# Designing a nanobody against the PTS system cellobiose-specific IIA component

The target is the PTS system cellobiose-specific IIA component from Bacillota.

Target sequence: MEGIELICFKMISHCGSAKSSFIESLEESRNGHFDKAQHLIRSGNDELTRGHKYHAELLTQEANNNLDAISLLLIHAEDQLMNTETVKIMAEEFLENYKMKSCSEVETV

Starting nanobody, numbered sequentially along the chain: EVQLVESGGGLVQAGGSLRLSCVASGISVETNLLAWYRQPPGNERDWVATIFRDLTGYADSVKGRFTVSRDNAKNTLYLQMNSLEPEDTATYYCWDDANFIWGQGTLVTVSS

Predicted complex (target, then binder):
Amino acid sequence: MEGIELICFKMISHCGSAKSSFIESLEESRNGHFDKAQHLIRSGNDELTRGHKYHAELLTQEANNNLDAISLLLIHAEDQLMNTETVKIMAEEFLENYKMKSCSEVETV
Amino acid sequence: EVQLVESGGGLVQAGGSLRLSCVASGISVETNLLAWYRQPPGNERDWVATIFRDLTGYADSVKGRFTVSRDNAKNTLYLQMNSLEPEDTATYYCWDDANFIWGQGTLVTVSS
């Protein structure tokens, strides 16, 4: 079993990939490319799911070995998971907002 | 101004070796958490390896074949890739966690 540091690296890495996709989806949503934005959100969700899988492994490690020390690496892994969830929510809300604006503008023609 | 520039990619035969470089500006490879990712054609970026201080970590698919390292004097991150397989074909990127910055990437093609 890889150590706690490797699990943290995996969490940070998958969150980084997810966040990259969610941020790109914001740009696509603003530019009216809604199908591409939706695809990017799905890709980001897949990566975020992998991050949560490693978080579950971290919890299993704690239960089995009783973590006595908290490191900055551990804290960073946890904050990246929560930060990425927030970016996901924003990406989803902005996509819906831009879709509604686009539909309303077409109807007023 | 943070910049990462990868180099060293190319065409290599299966079983061969290649070393990638990532020259960093505006950050320190000594202190930052840095990683290598790869993006196979038509797929998403996959994590490859991470280095932070004296700690290293590797994806299961490359463990034992790839080694991440750095040269603090040259502010450069390296990825030594041995026993290359066609499945290792991808564009390889270096990444800085602190600034959330990617390099432009370097293409590695492994032929059978």

All structures here are computed, and every verdict on binding comes from a predicted rating of the interface, not a measurement.

## CDR2 and the surface around target Phe9

What happens with Leu55→Glu, when this CDR2 leucine rests against the target's Glu5 and Phe9? The variant ranks far lower, and the starting nanobody remains the working design. No reliable binding arrangement emerges. A carboxylate here probably repels Glu5 while giving up nonpolar contact with the Phe9 ring.

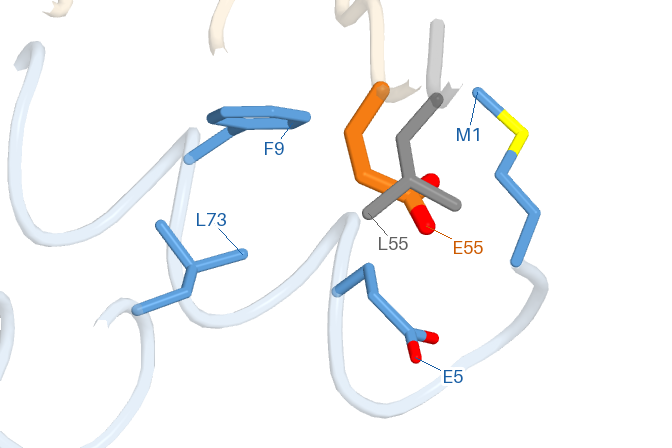
Leu55→Glu near target Glu5, Phe9 and Leu73, with the old side chain gray, the new one orange and target residues blue. These views use one predicted model apiece and draw its polar contacts as dashes; the text counts only contacts that most of the models share.

Next door, Thr56 only grazes target Phe9, so what does Thr56→Tyr do? The ranking is essentially unchanged, and threonine stays. Tyrosine also just skims Phe9, suggesting that its ring finds little to use. Binder Trp95 picks up target Gly16 and binder Trp102 meets target Ser20, without evident benefit.

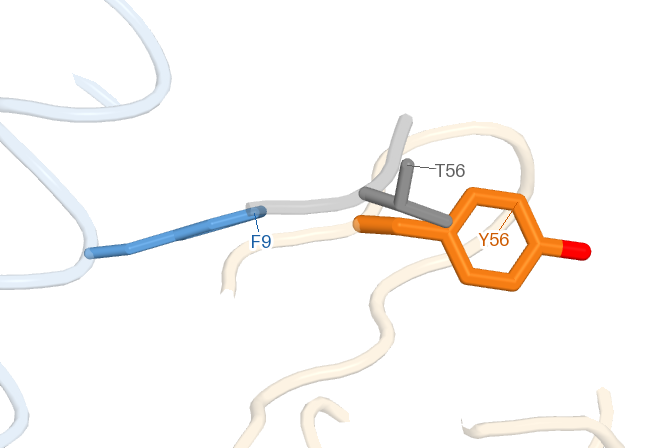
Thr56→Tyr beside target Phe9.

How does Thr56→Lys/Trp95→Val fare, changing that same peripheral threonine and a CDR3 tryptophan that lies against target Ile12? It is strongly disfavored by the calculation and is dropped. The complex cannot be modelled with confidence. Shrinking a broad indole to valine could leave a gap over Ile12, although the lysine may share the blame.

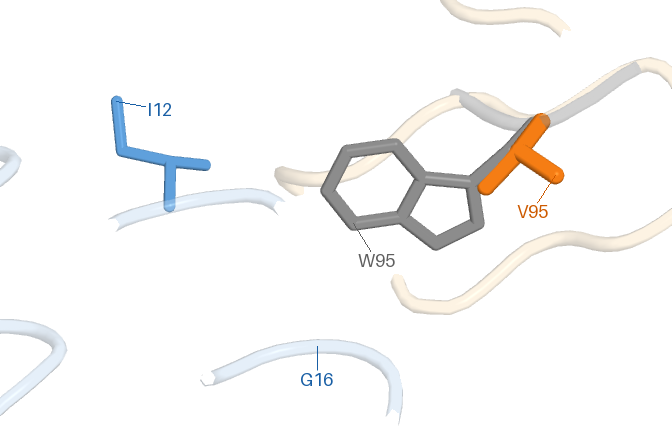
Trp95→Val near target Ile12 and Gly16, with the variant laid onto the earlier design's pose.

## CDR3 and CDR1

In CDR3, Phe100 leans on target Lys19; what follows from adding a hydroxyl with Phe100→Tyr? The two designs rank about equally, so phenylalanine remains. Tyrosine contacts and hydrogen-bonds to target Lys19 and Gln80, and binder Trp102 touches target Ser20. The new bonds may merely replace ones these polar groups would make with water.

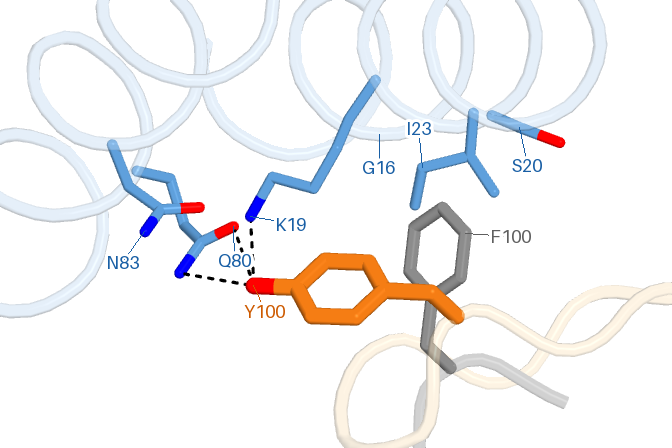
Tyr replacing Phe100 near target Lys19, Ser20, Ile23 and Gln80.

Does Leu34→Val matter, at a CDR1 position with no consistent target contact? The calculation is indifferent, and the replacement is not kept. Valine makes no lasting contact either, so this looks like a conservative change outside the binding surface.

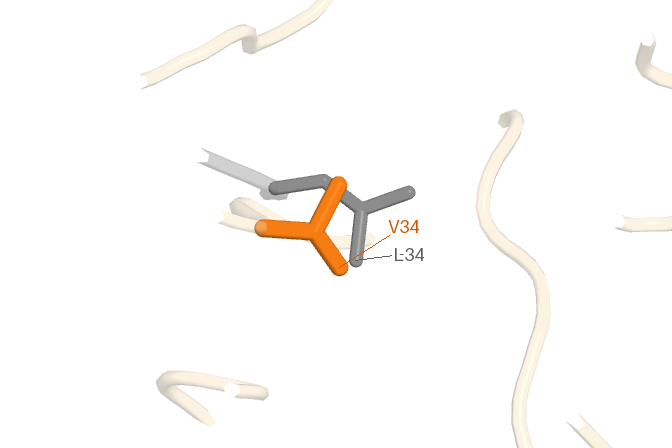
Leu34→Val, with no target residue close enough to be drawn.

What if Phe100→Asn exchanges the ring on target Lys19 for a small amide? This step ties with the working design, which stays as it is. Asn100 and binder Trp102 hydrogen-bond to target Ser20, binder Trp95 meets target Gly16, and binder Asp46 no longer sits near the like charge of target Glu47. Polar contacts can apparently stand in for the ring.

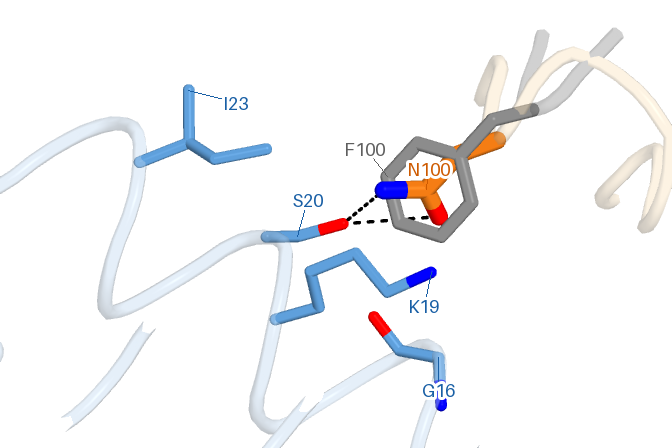
Phe100→Asn near target Gly16, Lys19, Ser20 and Ile23.

Consider Leu33→Phe/Leu55→Thr: what comes of changing both the CDR1 leucine on target Phe9 and Ile12 and the CDR2 leucine on target Glu5 and Phe9? The pair underperforms badly in silico and is discarded. There is no trustworthy pose to inspect. Phenylalanine may crowd the patch, or threonine may be too short to cover it.

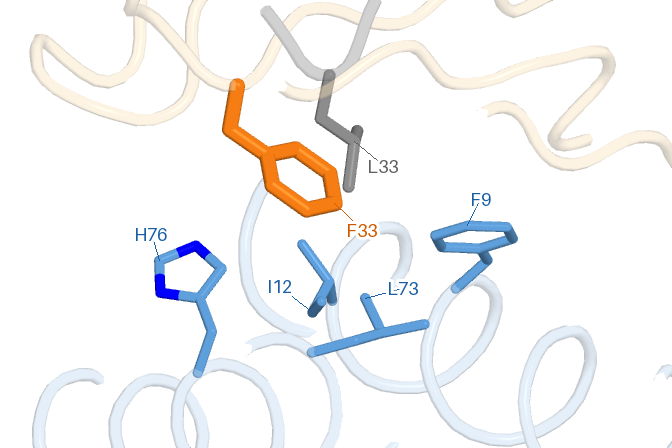
Leu33→Phe near target Phe9, Ile12, Leu73 and His76.

## Position 50 and the surrounding loops

Thr50 in CDR2 touches target Phe9, Leu55 touches target Glu5 and Phe9, and Ala98 in CDR3 has no regular partner. What is the effect of Thr50→Met/Leu55→Arg/Ala98→Arg? The variant is favored by the calculation and becomes the working design.

Met50 spreads across target Phe9, Ile12 and Ser13. Arg55 keeps the leucine's contacts and adds a salt bridge to target Glu5, while Arg98 stays clear of the target. Nearby, binder Trp47 gains target Phe9 but loses its hydrogen bond to Ser13, binder Phe52 reaches target Leu72, and binder Leu33 leaves Phe9. Charge pairing fits the lesson of Glu55, and wider nonpolar coverage may help, but no replacement can be credited alone.

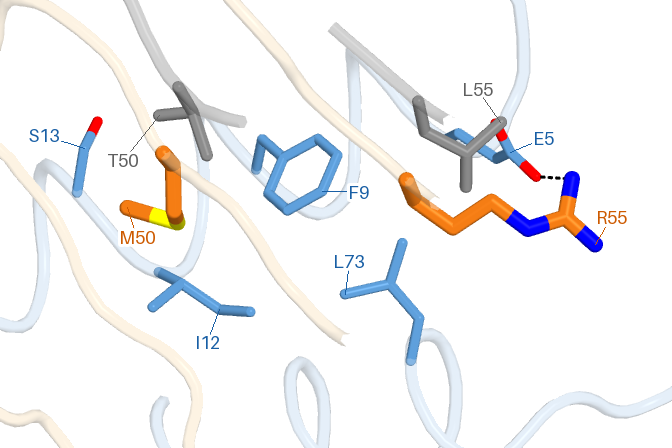
Leu55→Arg and Thr50→Met near target Glu5, Phe9, Ile12, Ser13 and Leu73.

With Met50 and Arg55 so placed, and Phe100 now against target Gly16, Lys19, Ser20 and Ile23, how does Met50→Leu/Arg55→His/Phe100→Thr compare? It is inferior by the score and is not adopted. Leu50 misses target Ser13, and Thr100 misses Gly16. His55 touches target Glu5, Phe9 and Leu73, but offers Glu5 a hydrogen bond in place of the salt bridge. These losses seem to outweigh new hydrogen bonds from binder Asp97 to target Gln80 and binder Trp102 to target Ser20.

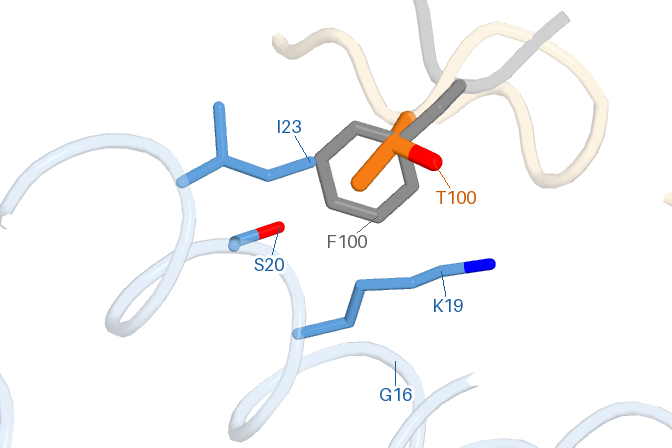
Phe100→Thr near target Gly16, Lys19, Ser20 and Ile23.

Asp97 in CDR3 touches and hydrogen-bonds to target His76. What does Met50→Thr/Asp97→Glu/Phe100→Asn do, changing it along with the methionine over target Phe9 and the ring by target Lys19? The variant ranks lower, so the working design stands. The longer Glu97 hydrogen-bonds to both His76 and Gln80 on the target and reaches Ile12. However, Thr50 retains only Phe9, Asn100 retains only Lys19, and binder Arg55 slips off Phe9. Thinner packing is a plausible cause.

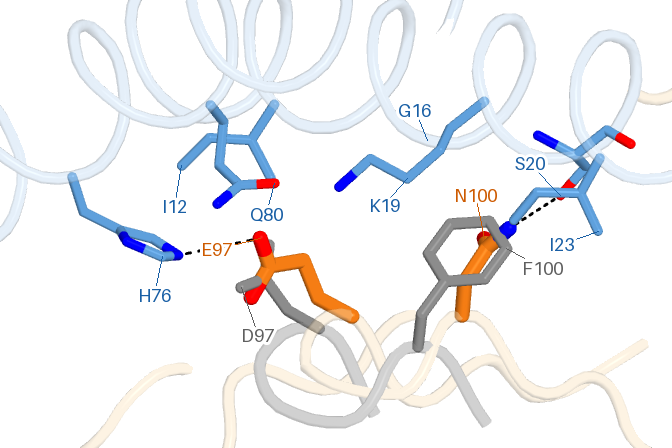
Phe100→Asn and Asp97→Glu near target Ile12, Lys19, His76 and Gln80.

What about Leu33→Met/Met50→Val, where both original side chains touch target Ile12 and Met50 also covers Phe9 and Ser13? The calculation disfavors it heavily, and it is set aside. No convincing complex forms in the model. Because the similarly sized threonine can support a pose at position 50, suspicion falls on Met33, though neither replacement is tested singly.

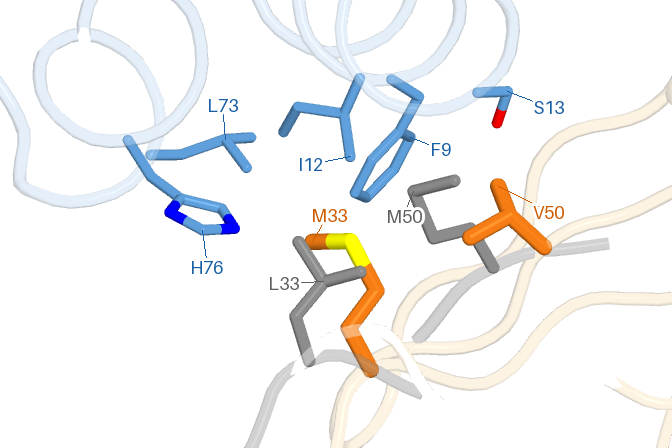
Leu33→Met and Met50→Val near target Phe9, Ile12 and Ser13.

Met50→Thr/Asp97→Asn/Phe100→Asn revisits the side chains on target Phe9, His76 and Lys19; how does it do with an amide at 97? It ranks level with the working design and is not carried forward. Thr50 again touches only Phe9. Asn97 hydrogen-bonds to target His76 and Gln80, and Asn100 contacts target Lys19 and Ile23 while bonding to Ser20, as binder Trp102 also does. Binder Lys63 loses a salt bridge with target Glu2.

Only position 97 separates this variant from the earlier Thr50/Glu97/Asn100 one, so asparagine seems to suit this background better than glutamate. Met50 is evidently not indispensable.

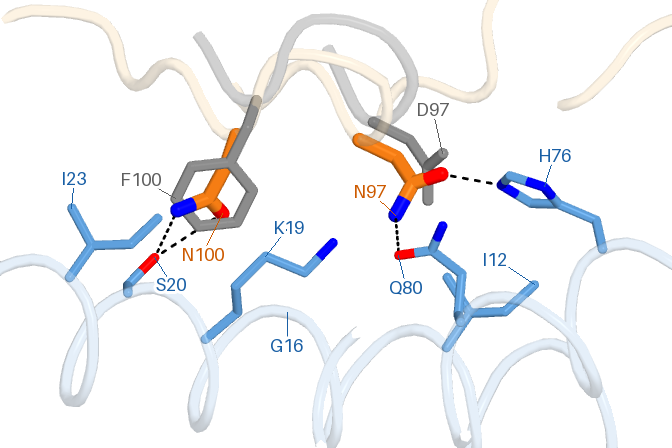
Phe100→Asn and Asp97→Asn near target Lys19, Ser20, Ile23, His76 and Gln80.

## Positions 53, 97 and 100

Arg53 in CDR2 has no persistent target contact, while Asp97 bonds to target His76. Where does Arg53→Leu/Asp97→Glu rank? It outperforms the working design in silico and takes its place. Glu97 keeps the His76 hydrogen bond and extends to target Gln80, Leu53 brushes target Leu72, and binder Trp95 loses target Ile12. The longer reach at 97 may help, as may a nonpolar neighbor for Leu72. Since Glu97 also appears in a lower-ranking variant, any benefit from it probably depends on its surroundings.

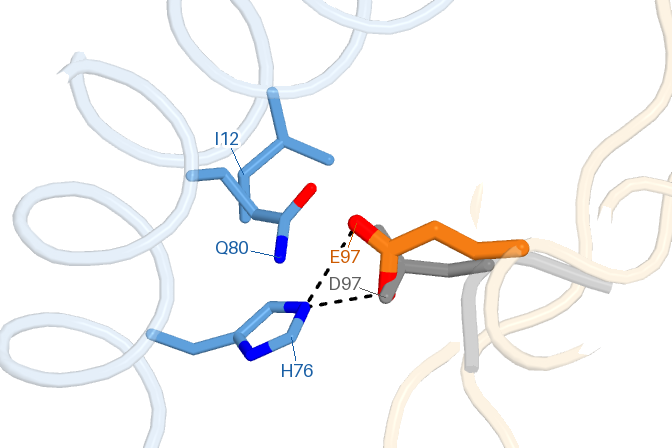
Asp97→Glu near target Ile12, His76 and Gln80.

How does Leu33→Lys/Leu53→Lys/Phe100→Ile perform, given that the old side chains respectively contact target Ile12, skim Leu72, and cover Lys19, Ser20 and Ile23? It is far inferior by the score and is rejected. The model finds no dependable pose. Position 53 has already accommodated a positive charge, so a lysine against nonpolar Ile12 is the likelier problem, though Ile100 cannot be cleared.

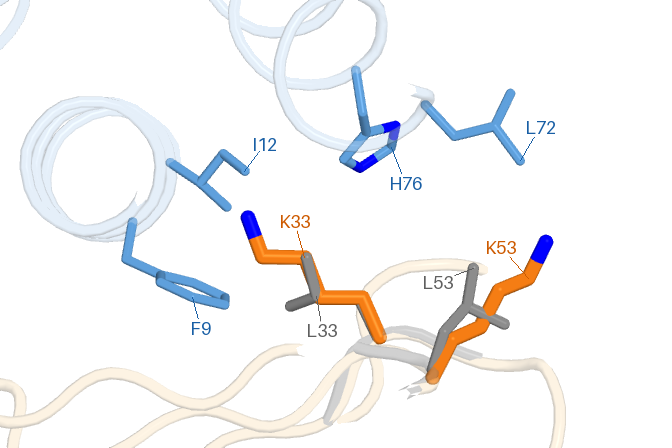
Leu33→Lys and Leu53→Lys near target Phe9, Ile12, Leu72 and His76, with the variant laid onto the earlier design's pose.

What does Phe100→Met do by itself to the contact with target Lys19, Ser20 and Ile23? This step ranks higher, and Met100 joins the working design. Methionine touches the same residues, while binder Trp102 now rests on and hydrogen-bonds to Ser20, and binder Phe52 leaves target Leu72. A flexible nonpolar chain may fit this helix surface more closely than a rigid ring. The Trp102 bond alone is an unlikely explanation, because it also occurs with Asn100 and Thr100 in variants that gain nothing.

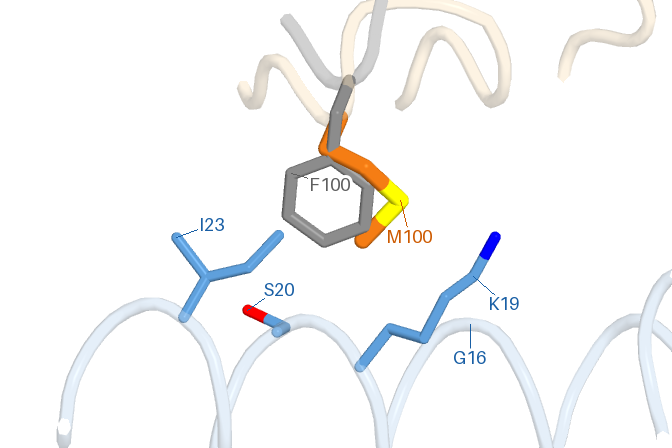
Phe100→Met near target Gly16, Lys19, Ser20 and Ile23.

## CDR2 around Gly57

Gly57 makes only glancing contact with target Phe9; what happens when Gly57→Ser gives it a side chain? The variant ranks much lower, and glycine is retained. Ser57 does press against Phe9, and binder Phe52 gains target Phe9 and Leu72. But the nanobody's framework pays: Trp47 loses Phe9, and Tyr37 loses both its packing on target Ser13 and its hydrogen bond to that residue's backbone. Even a small side chain here may shift the binder out of its seat.

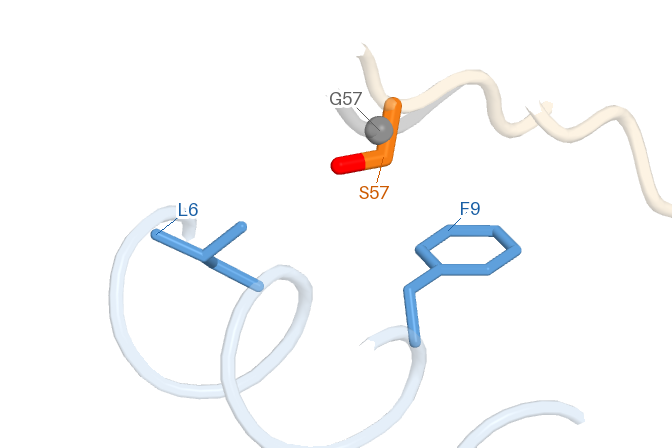
Gly57→Ser near target Leu6 and Phe9.

Phe52 lies on target Leu73, Arg55 touches target Glu5, Phe9 and Leu73 and forms the Glu5 salt bridge, and Gly57 skirts Phe9. What results from Phe52→Gly/Arg55→Phe/Gly57→Arg? It underperforms by a wide margin in silico, leaving the working design intact. No credible docking is predicted. Removing a ring, losing a charge pair and adding bulk where even serine is costly could each contribute.

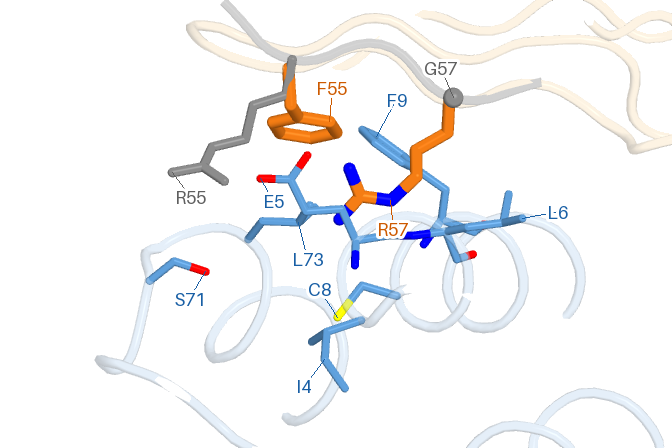
Arg55→Phe and Gly57→Arg near target Glu5, Leu6, Phe9 and Leu73, with the variant laid onto the earlier design's pose.

## The interface as a whole

The best design overall carries Thr50→Met/Arg53→Leu/Leu55→Arg/Asp97→Glu/Ala98→Arg/Phe100→Met. It ranks far above the start, and its interface is predicted with confidence.

Final nanobody: EVQLVESGGGLVQAGGSLRLSCVASGISVETNLLAWYRQPPGNERDWVAMIFLDRTGYADSVKGRFTVSRDNAKNTLYLQMNSLEPEDTATYYCWDERNMIWGQGTLVTVSS

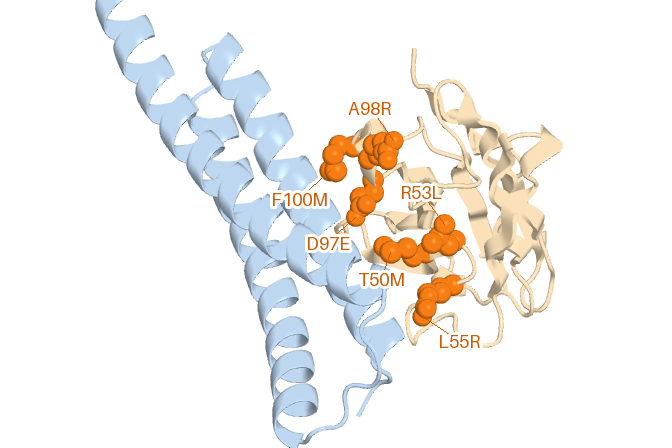
The whole final complex, with the target pale blue, the binder pale orange and side chains that differ from the start shown as orange spheres.

The predictions favor nonpolar coverage of the target helix bearing Phe9, Ile12 and Ser13. Binder Leu33, Trp47 and Met50 supply it, with Tyr37 bonding to the Ser13 backbone, Trp95 over target Gly16 and Phe52 on target Leu73. At binder position 55, they favor a long, positive side chain that can lie along Phe9 and pair with target Glu5.

In CDR3, the calculation prefers flexible methionine at 100 against target Lys19, Ser20 and Ile23, with framework Trp102 also meeting Ser20. Position 97 suits a hydrogen-bonding side chain that reaches target His76 and Gln80, with the choice of glutamate or asparagine depending on context. Leu53 and Arg98 come with improved variants but have no demonstrated role of their own.

The clearest things to avoid for predicted binding are an acid at binder position 55 and a side chain at 57, where even serine is strongly disfavored. Replacing Leu33, or shrinking Phe52 or Trp95, also looks risky, though those changes are seen only in combinations.